User: The target is a BART domain-containing protein, with this sequence: MSAVEAPAGEEKAKPKIKTMGPLETDRFLPMVNTYLENDFADALANFAEQYCREFRKLTNEQIATMNFETHKHRYHDLWHVYVRSIEKSLADFCHSRRIKEEELEMTIKQYEDLESDGEEAENGGKGAIDRECKRLLRGFIATTEYQSFMEFMVSYVGEIDESDGSGNEEEVC

The starting design is a 64-residue minibinder: LSKYKFSPKQEEVMERTEGRIKRAYERFERFVKKNPGLSEKEVEELREILDFKIYIFELVPAKR

Here is the predicted structure of the unmutated complex.
């Protein structure tokens, strides 16, 4: 029994504000893309420029096996800073767009609740847009994970070293 | 990754990092082989995540 119009009484979620629900999908998708390509990328670049050189000696095999015991607590601390930096960039973006935290939370939950098991739904095109939003959210969340963070740091410092022509590359094939 | 559109600066970065990108996909393929319990849907979701991460992480150096 799908969610029909819940009846009146409606005192629950609408205090004094109008009745803001989740963001409309047609508005959310462009917003997410704008954030990811601008504010998010900038936050990542700022963080990496400041910290990536601490990761210069790691090899991809050490990352894949998590075999870097000596600096484990430092990397974990930096990962928390990375996550907080991303959270701040998102909060600033939402504030500049006048998006309330509750609206964003409801929107994210909406996409988490979409049926992710069967996706043959071709319901008038909205299904394709909803799947794209879900894919982008899944990807965004994945970039905040510790292993993704470590991969990013090593990738960034490698790019700096090749761009500047000054890196030590003997362990990177 | 072919579904993403890159700026000229991003393309420069992608050319310099091509080997690292190729190795990332090779590591992914080995991971899938070592985990035969993963369903086709699970593998596809993981690949979409990898594509996304490569796109984002290679976009970031272009901001420099």
């Amino acid at each position: 029994m799908s969610a029909v119009e819940a009846p009146a009484g409606e005192e629950k979620a609408k205090p004094k504000i109008k009745t803001m629900g989740p963001l409309e999908t047609d508005r959310f998708l462009p917003m997410v893309n704008t954030y990811l390509e601008n504010d998010f990328a900038d936050a990542l670049a700022n963080f990496a420029e400041q910290y990536c050189r601490e990761f210069r000696k790691l090899t991809n095999e050490q990352i894949a096996t998590m075999n870097f015991e000596t600096h484990k607590h430092r990397y974990h601390d930096l990962w928390h800073v990375y996550v907080r930096s991303i959270e701040k960039s998102l909060a600033d973006f939402c504030h500049s767009r006048r998006i309330k935290e509750e609206e964003l939370e409801m929107t994210i939950k909406q996409y988490e609740d979409l049926e992710s098991d069967g996706e043959e739904a071709e319901n008038g095109g909205k299904g394709a847009i909803d799947r794209e939003c879900k894919r982008l959210l899944r990807g965004f969340i994945a970039t905040t994970e510790y292993q993704s963070f470590m991969e990013f740091m090593v990738s960034y410092v490698g790019e700096i070293d090749e761009s500047d022509g000054s890196g030590n590359e003997e362990e990177v094939c | 990754l072919s579904k993403y559109k890159f700026s000229p600066k991003q393309e420069e970065v992608m050319e310099r990092t091509e080997g690292r990108i190729k190795r990332a996909y090779e590591r992914f393929e080995r991971f899938v082989k070592k985990n035969p319990g993963l369903s086709e849907k699970e593998v596809e979701e993981l690949r979409e995540i990898l594509d996304f991460k490569i796109y984002i992480f290679e976009l970031v150096p272009a901001k420099r």

Advisor: Every structure and binding outcome here is computed, not measured in an experiment.

User: Is the variant with tyrosine in place of the binder's Lys53 and isoleucine in place of its Lys63 a poorer binder?

Advisor: Yes, it is predicted to be far poorer. Both lysines sit on helix 2 and form salt bridges with the target, Lys53 to Glu151 and Lys63 to Asp42. The variant has no reliable pose, plausibly because neutral side chains cannot replace those charge pairs.

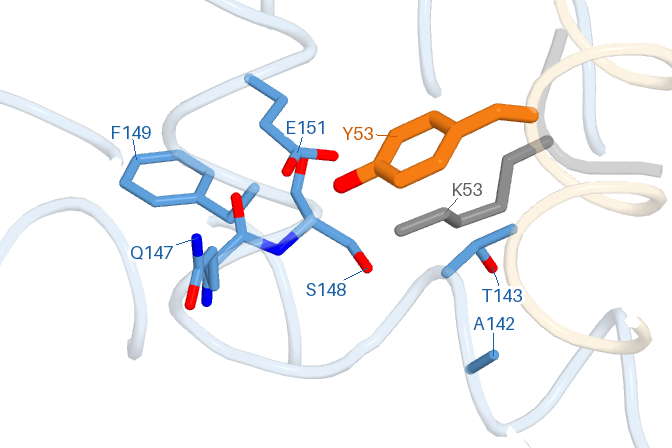
Tyrosine (orange) in place of Lys53 (gray), laid onto the earlier pose, with target residues including Ser148 and Glu151 in blue. Each close-up shows one of several predicted models, with close polar atoms joined by dashes; the discussion ignores those that don't recur across predictions.

User: If we put aspartate in place of Glu45 and tryptophan in place of Phe57, do we lose affinity?

Advisor: Yes, predicted affinity falls sharply. On helix 2, Asp45 forms a salt bridge with target Arg138, where glutamate only packed. Trp57 keeps target Phe152 but trades Thr143 and Ser148 for Glu151, so its larger ring may fit poorly.

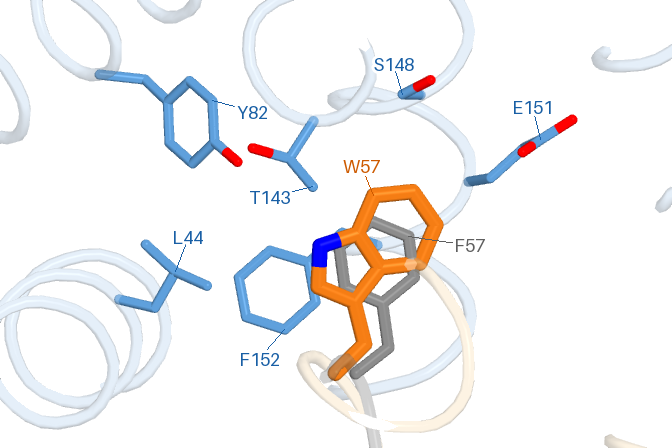
Tryptophan in place of Phe57, with target Thr143, Ser148, Glu151 and Phe152.

User: Would alanine in place of both Ile49 and Phe52, with serine in place of Lys53, disrupt binding?

Advisor: Yes, modelled binding is severely disrupted, with no dependable pose. These helix 2 substitutions shorten Ile49, which rests on target Arg138, and Phe52, which nestles among target Leu36, Leu136, Gly139, Phe140 and Thr143. Lost packing and the lost lysine charge may both contribute.

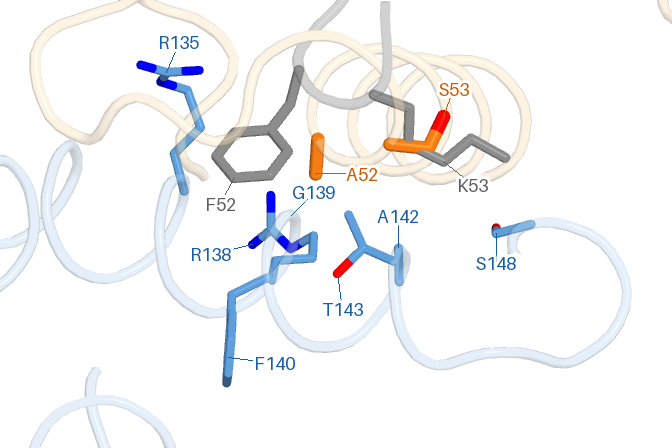
Alanine in place of Phe52 and serine in place of Lys53, laid onto the earlier pose, with target Phe140 and Ser148.

User: Does arginine in place of Phe52, with asparagine in place of Phe57, reduce affinity?

Advisor: Yes, it greatly reduces predicted affinity, leaving the binder's placement uncertain. The two rings cover hydrophobic surface around target Phe140 and Phe152, where charged or polar groups are probably costly to bury.

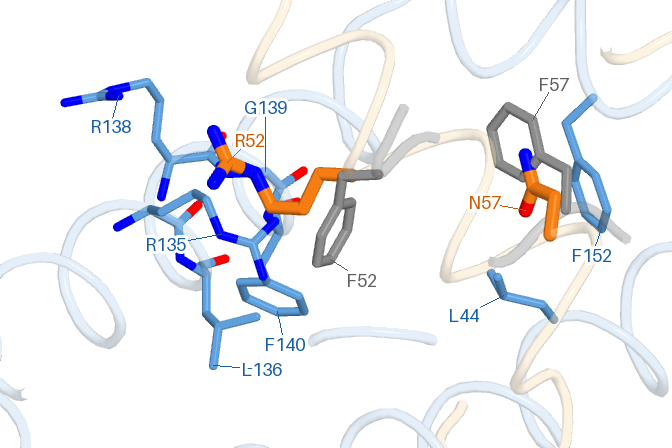
Arginine in place of Phe52 and asparagine in place of Phe57, laid onto the earlier pose, with target Phe140 and Phe152.

User: Is the variant with phenylalanine in place of Lys53 and arginine in place of Ile56 a poorer binder?

Advisor: Yes, much poorer in the prediction, which finds no convincing pose. Phenylalanine cannot reproduce Lys53's polar bonds to target Ser148 and Glu151, and arginine brings charge to where Ile56, on helix 2, meets target Phe40. Either could be responsible.

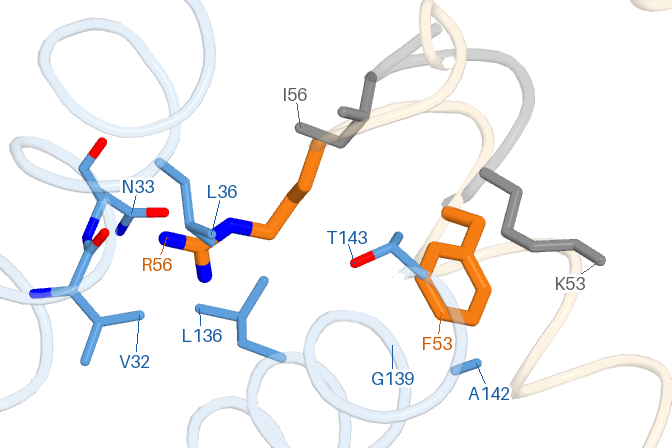
Phenylalanine in place of Lys53 and arginine in place of Ile56, laid onto the earlier pose, with target Leu36 and Thr143.

User: With tyrosine in place of Lys3, glutamine in place of Arg16 and leucine in place of Phe57, do we lose affinity?

Advisor: Yes, computed affinity drops steeply. The pose shifts, helix 1 loses Arg16's salt bridge to target Glu159, and Leu57 gives up the ring's packing and only grazes target Ser155. Removing the loop lysine's charge near target Arg135 apparently cannot compensate.

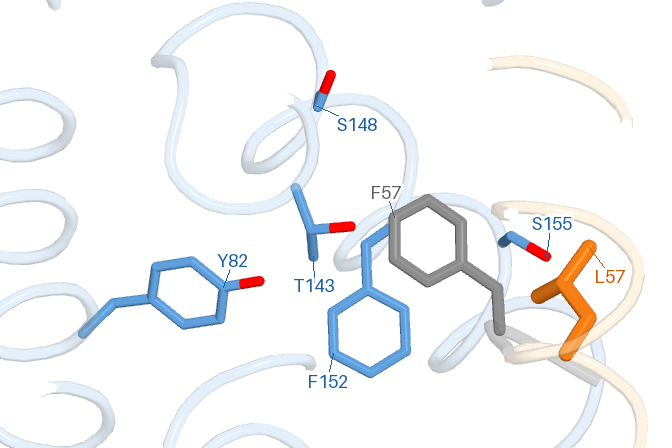
Leucine in place of Phe57, with target Thr143, Phe152 and Ser155.

User: Would asparagine in place of Thr17 and alanine in place of Val60 disrupt binding?

Advisor: No, they enhance predicted binding. On helix 1, Asn17 hydrogen-bonds to target Glu159, which threonine hardly reached, although binder Arg20 loses its salt bridge there. On helix 2, Ala60 meets target Ala45 and Phe152, whereas valine met Ala41. Neither substitution can be credited alone, and both enter the working design.

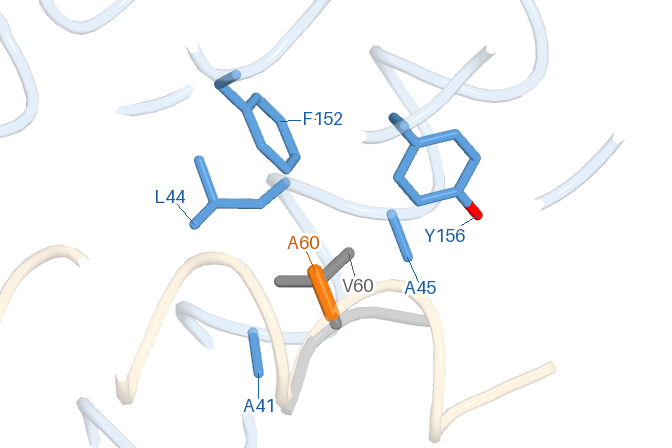
Alanine in place of Val60, with target Ala41, Ala45 and Phe152.

User: Do methionine in place of Glu45, glutamate in place of Ile49 and asparagine in place of Ala60 reduce the working design's affinity?

Advisor: Yes, they reduce its predicted affinity. Met45 loses a salt bridge that Glu45 now makes with target Arg138, and binder Glu49 only brushes that arginine. Binder Asn60 leaves target Ala45 and Phe152 for Ala41, perhaps because an amide suits that nonpolar patch poorly.

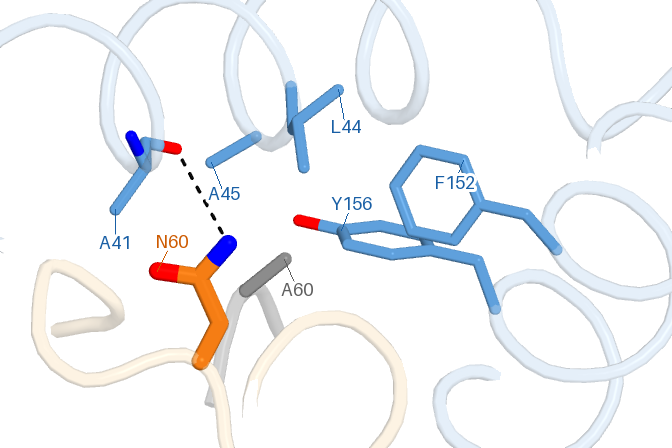
Asparagine in place of Ala60, with target Ala41, Ala45 and Phe152.

User: Is the variant with leucine in place of Arg20 and arginine in place of Leu59 a poorer binder?

Advisor: Yes, it is expected to be far poorer. On helix 2, Arg59 retains leucine's contacts with target Glu37 and Ala41. On helix 1, Leu20 scarcely reaches target Ser155, where arginine packed, and Asn17 switches from target Glu159 to Ser155. Binder Glu48 also loses its salt bridge to target Arg138, so the damage may be spread out.

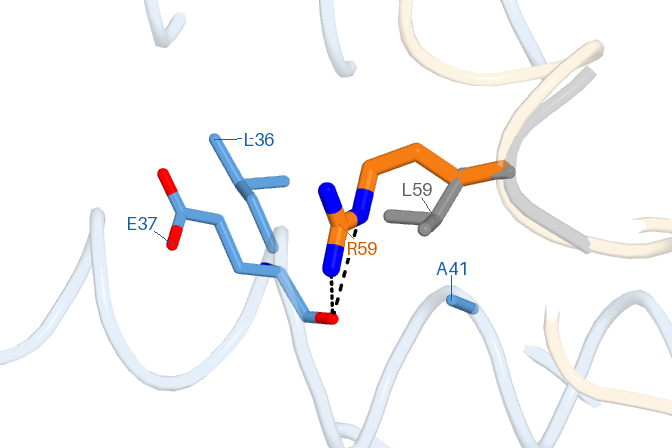
Arginine in place of Leu59, with target Leu36, Glu37 and Ala41.

User: If we put methionine in place of Phe52 and glutamate in place of Tyr55, do we lose affinity?

Advisor: Yes, predicted affinity falls a long way, and no trustworthy pose emerges. Tyr55, on helix 2, hydrogen-bonds to target Glu37, which glutamate would probably repel. Flexible methionine may also fill the ring's pocket less well.

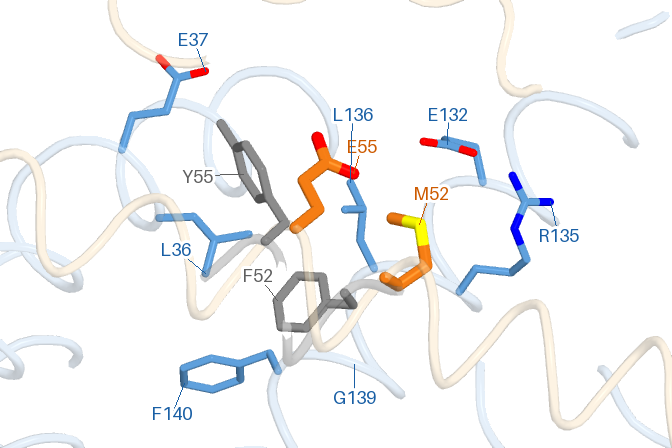
Methionine in place of Phe52 and glutamate in place of Tyr55, with target Glu37 and Phe140.

User: Would glutamate in place of Lys33, isoleucine in place of Glu58 and valine in place of Pro61 disrupt binding?

Advisor: No, modelled binding improves, and all three join the working design. Positions 33 on helix 1 and 58 on helix 2 make no lasting target contact before or after, while Val61 lies against target Tyr156 and Glu159, as proline did. Elsewhere, binder Arg20 gains a salt bridge to target Glu162. Replacing proline may let helix 2 settle differently, but the contacts single out no cause.

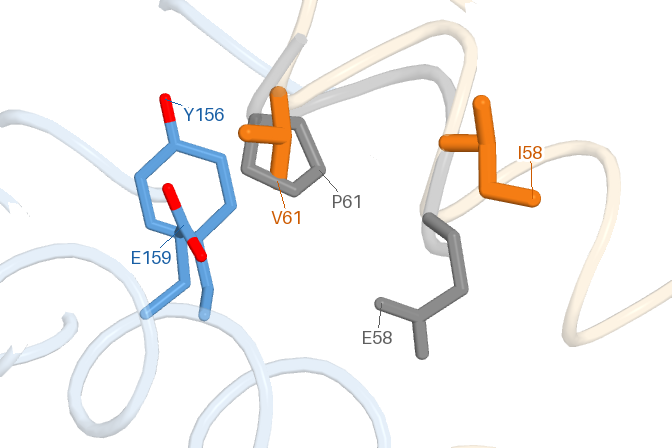
Valine in place of Pro61 and isoleucine in place of Glu58, with target Tyr156 and Glu159.

User: Do arginine in place of Tyr55, methionine in place of Ile56 and glutamate in place of Arg64 reduce affinity?

Advisor: No, predicted affinity stays about level. Arg55 pairs with target Glu37, and Met56 adds target Leu36 and Ala41 to isoleucine's Phe40 and Leu44. In the binder's tail, Glu64 turns a salt bridge with target Glu49 into a meeting of like charges. These effects may cancel, and the working design stands.

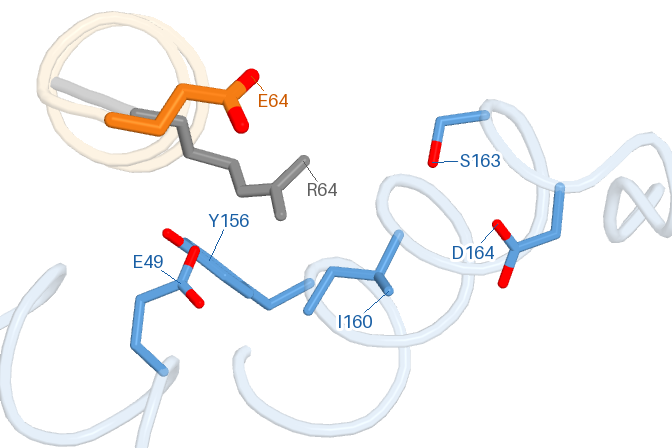
Glutamate in place of Arg64, with target Glu49, Tyr156 and Ile160.

User: Is the variant with isoleucine in place of Phe52 and methionine in place of Lys63 a poorer binder?

Advisor: No, it is predicted to be roughly equivalent, and is not carried forward. Ile52 loses target Leu36, Phe140 and Thr143 but holds Leu136 and Gly139. Met63 keeps lysine's packing around target Asp42 without the salt bridge, suggesting that this charge pair is dispensable here.

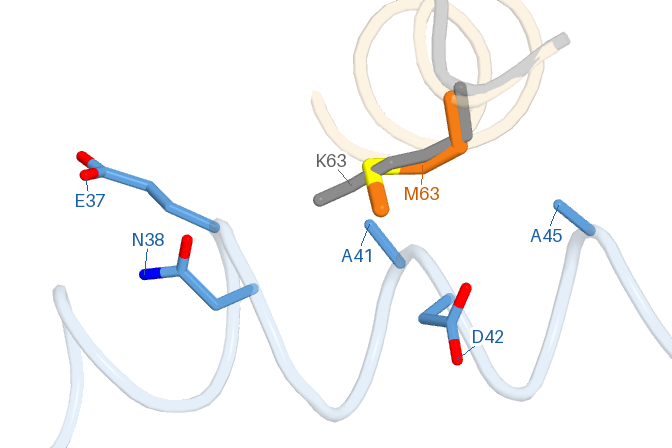
Methionine in place of Lys63, with target Ala41, Asp42 and Ala45.

User: With leucine in place of Arg16 and glutamine in place of Glu45, do we lose affinity?

Advisor: No, computed affinity is essentially kept. Gln45 rests on target Arg138 as glutamate did. Leu16 lets go of target Glu159 and Glu162, and binder Asn17 loses its hydrogen bond to Glu159, so those links seem nonessential. The working design is unchanged.

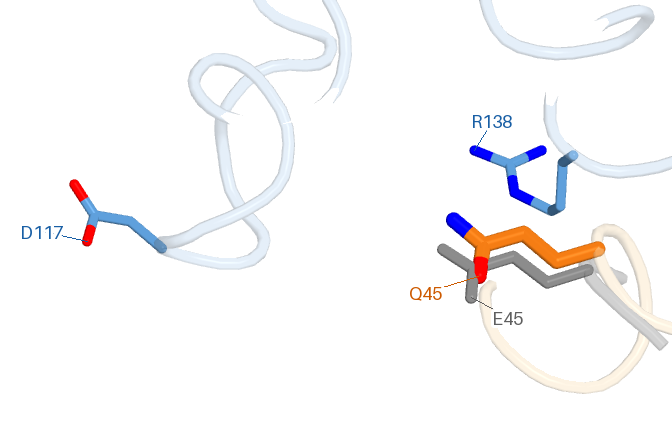
Glutamine in place of Glu45, with target Asp117 and Arg138.

User: Would leucine in place of both Phe52 and Ile56 disrupt binding?

Advisor: No, predicted binding looks undisturbed. Leu52 covers less than the ring but retains target Leu136 and Gly139, while Leu56 keeps target Phe40 and exchanges Leu44 for Leu36. Branched hydrophobic side chains appear sufficient, though neither is adopted.

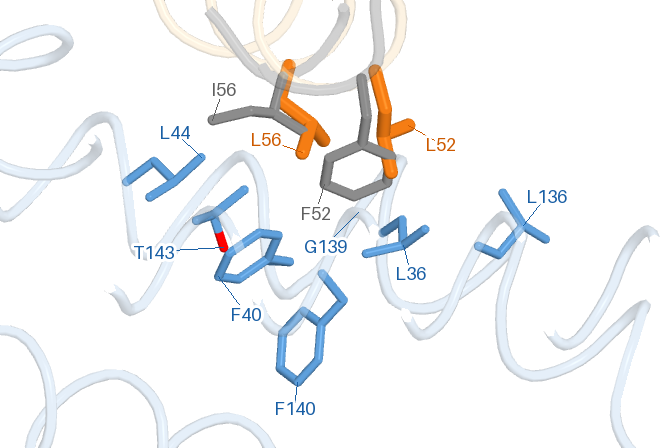
Leucine in place of Phe52 and Ile56, with target Leu36, Phe40 and Leu136.

User: Does asparagine in place of Lys3, with glutamate in place of Ile49, reduce affinity?

Advisor: No, it leaves expected affinity much as it is, and the working design stays. Asn3 removes a like charge near target Arg135 but also most of the contact. Binder Glu49 lies against target Arg138 and Ala142 as isoleucine did, so this position may not need a hydrophobic residue.

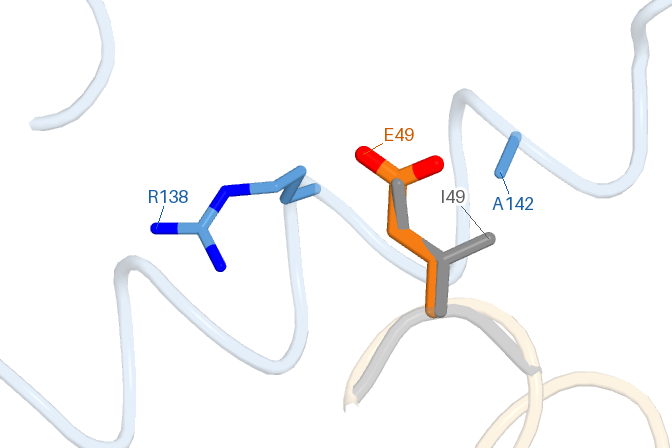
Glutamate in place of Ile49, with target Arg138 and Ala142.

User: Is the variant with methionine in place of Phe52, proline in place of Tyr55 and leucine in place of Arg64 a poorer binder?

Advisor: Yes, far poorer as modelled. The pose moves, Met52 leaves the hydrophobic pocket for target Arg135, and Leu64 loses the salt bridge to target Glu49. Pro55 loses tyrosine's slight contact with target Glu37 and, lacking a backbone amide hydrogen, may distort helix 2.

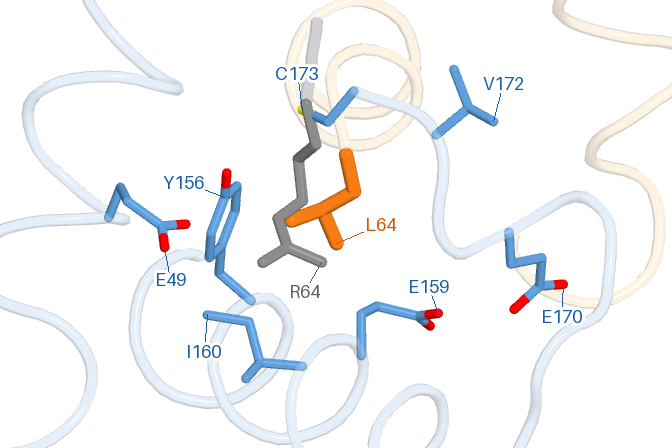
Leucine in place of Arg64, with target Glu49, Tyr156 and Glu159.

User: If we put glutamate in place of Lys41 and valine in place of both Leu59 and Ala60, do we lose affinity?

Advisor: No, predicted affinity roughly holds, and nothing is carried forward. On helix 2, Glu41 loses lysine's salt bridge to target Asp117, and Val59 only skims target Glu37. Val60 adds target Ala41, Leu44 and Tyr156 to alanine's contacts, so alanine does not seem required.

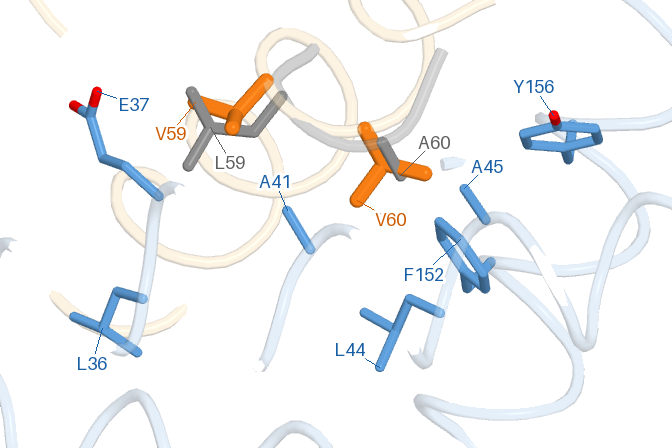
Valine in place of Ala60 and Leu59, with target Glu37, Ala41 and Phe152.

User: Would valine in place of Lys3 and arginine in place of Lys63 disrupt binding?

Advisor: No, computed binding is about the same, so the working design remains. Val3 is uncharged and makes only glancing contact with target Arg135. Arg63 preserves the salt bridge to target Asp42, while its hydrogen bond moves along the target backbone from Glu37 to Asn38.

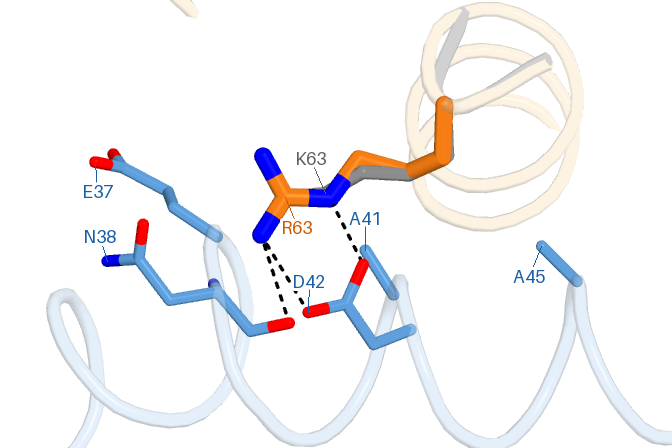
Arginine in place of Lys63, with target Glu37, Asn38 and Asp42.

User: Which design comes out best, and what does this target want?

Advisor: The working design, carrying Asn17, Glu33, Ile58, Ala60 and Val61, is predicted to bind far better than the start: LSKYKFSPKQEEVMERNEGRIKRAYERFERFVEKNPGLSEKEVEELREILDFKIYIFILAVAKR

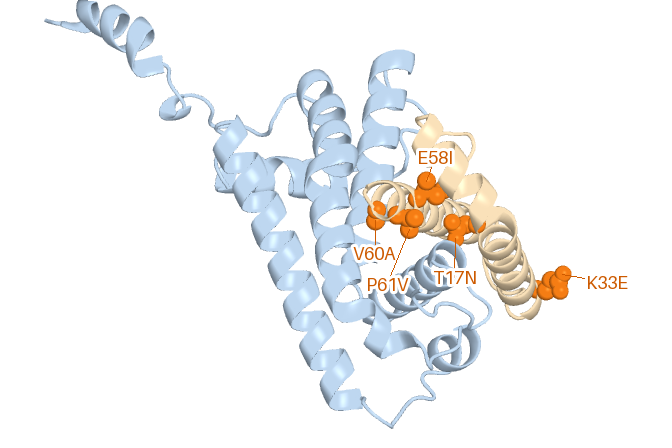
The whole final complex, target pale blue and binder pale orange, with side chains that differ from the start as orange spheres.

The predictions favor a hydrophobic face on binder helix 2. Position 52 takes phenylalanine, leucine or isoleucine against target Leu136 and Gly139, and position 56 takes isoleucine, leucine or methionine against target Phe40. Beside target Phe152 and Tyr156, they favor phenylalanine at 57, alanine or valine at 60, and valine at 61, though Val61 is never tried alone.

Around that face, they favor keeping binder Lys53 opposite target Glu151, with binder Asn17 and Arg20 facing the acidic target Glu159 and Glu162. Binder positions 3, 16, 41, 45, 49 and 63 each tolerate some change.

Every variant replacing Arg20, Lys53 or Phe57 is predicted to bind much more weakly, as is every variant with alanine, arginine or methionine at 52, glutamate or proline at 55, or arginine at 56. Those substitutions always come with others, so individual blame is uncertain, but the predictions favor avoiding them.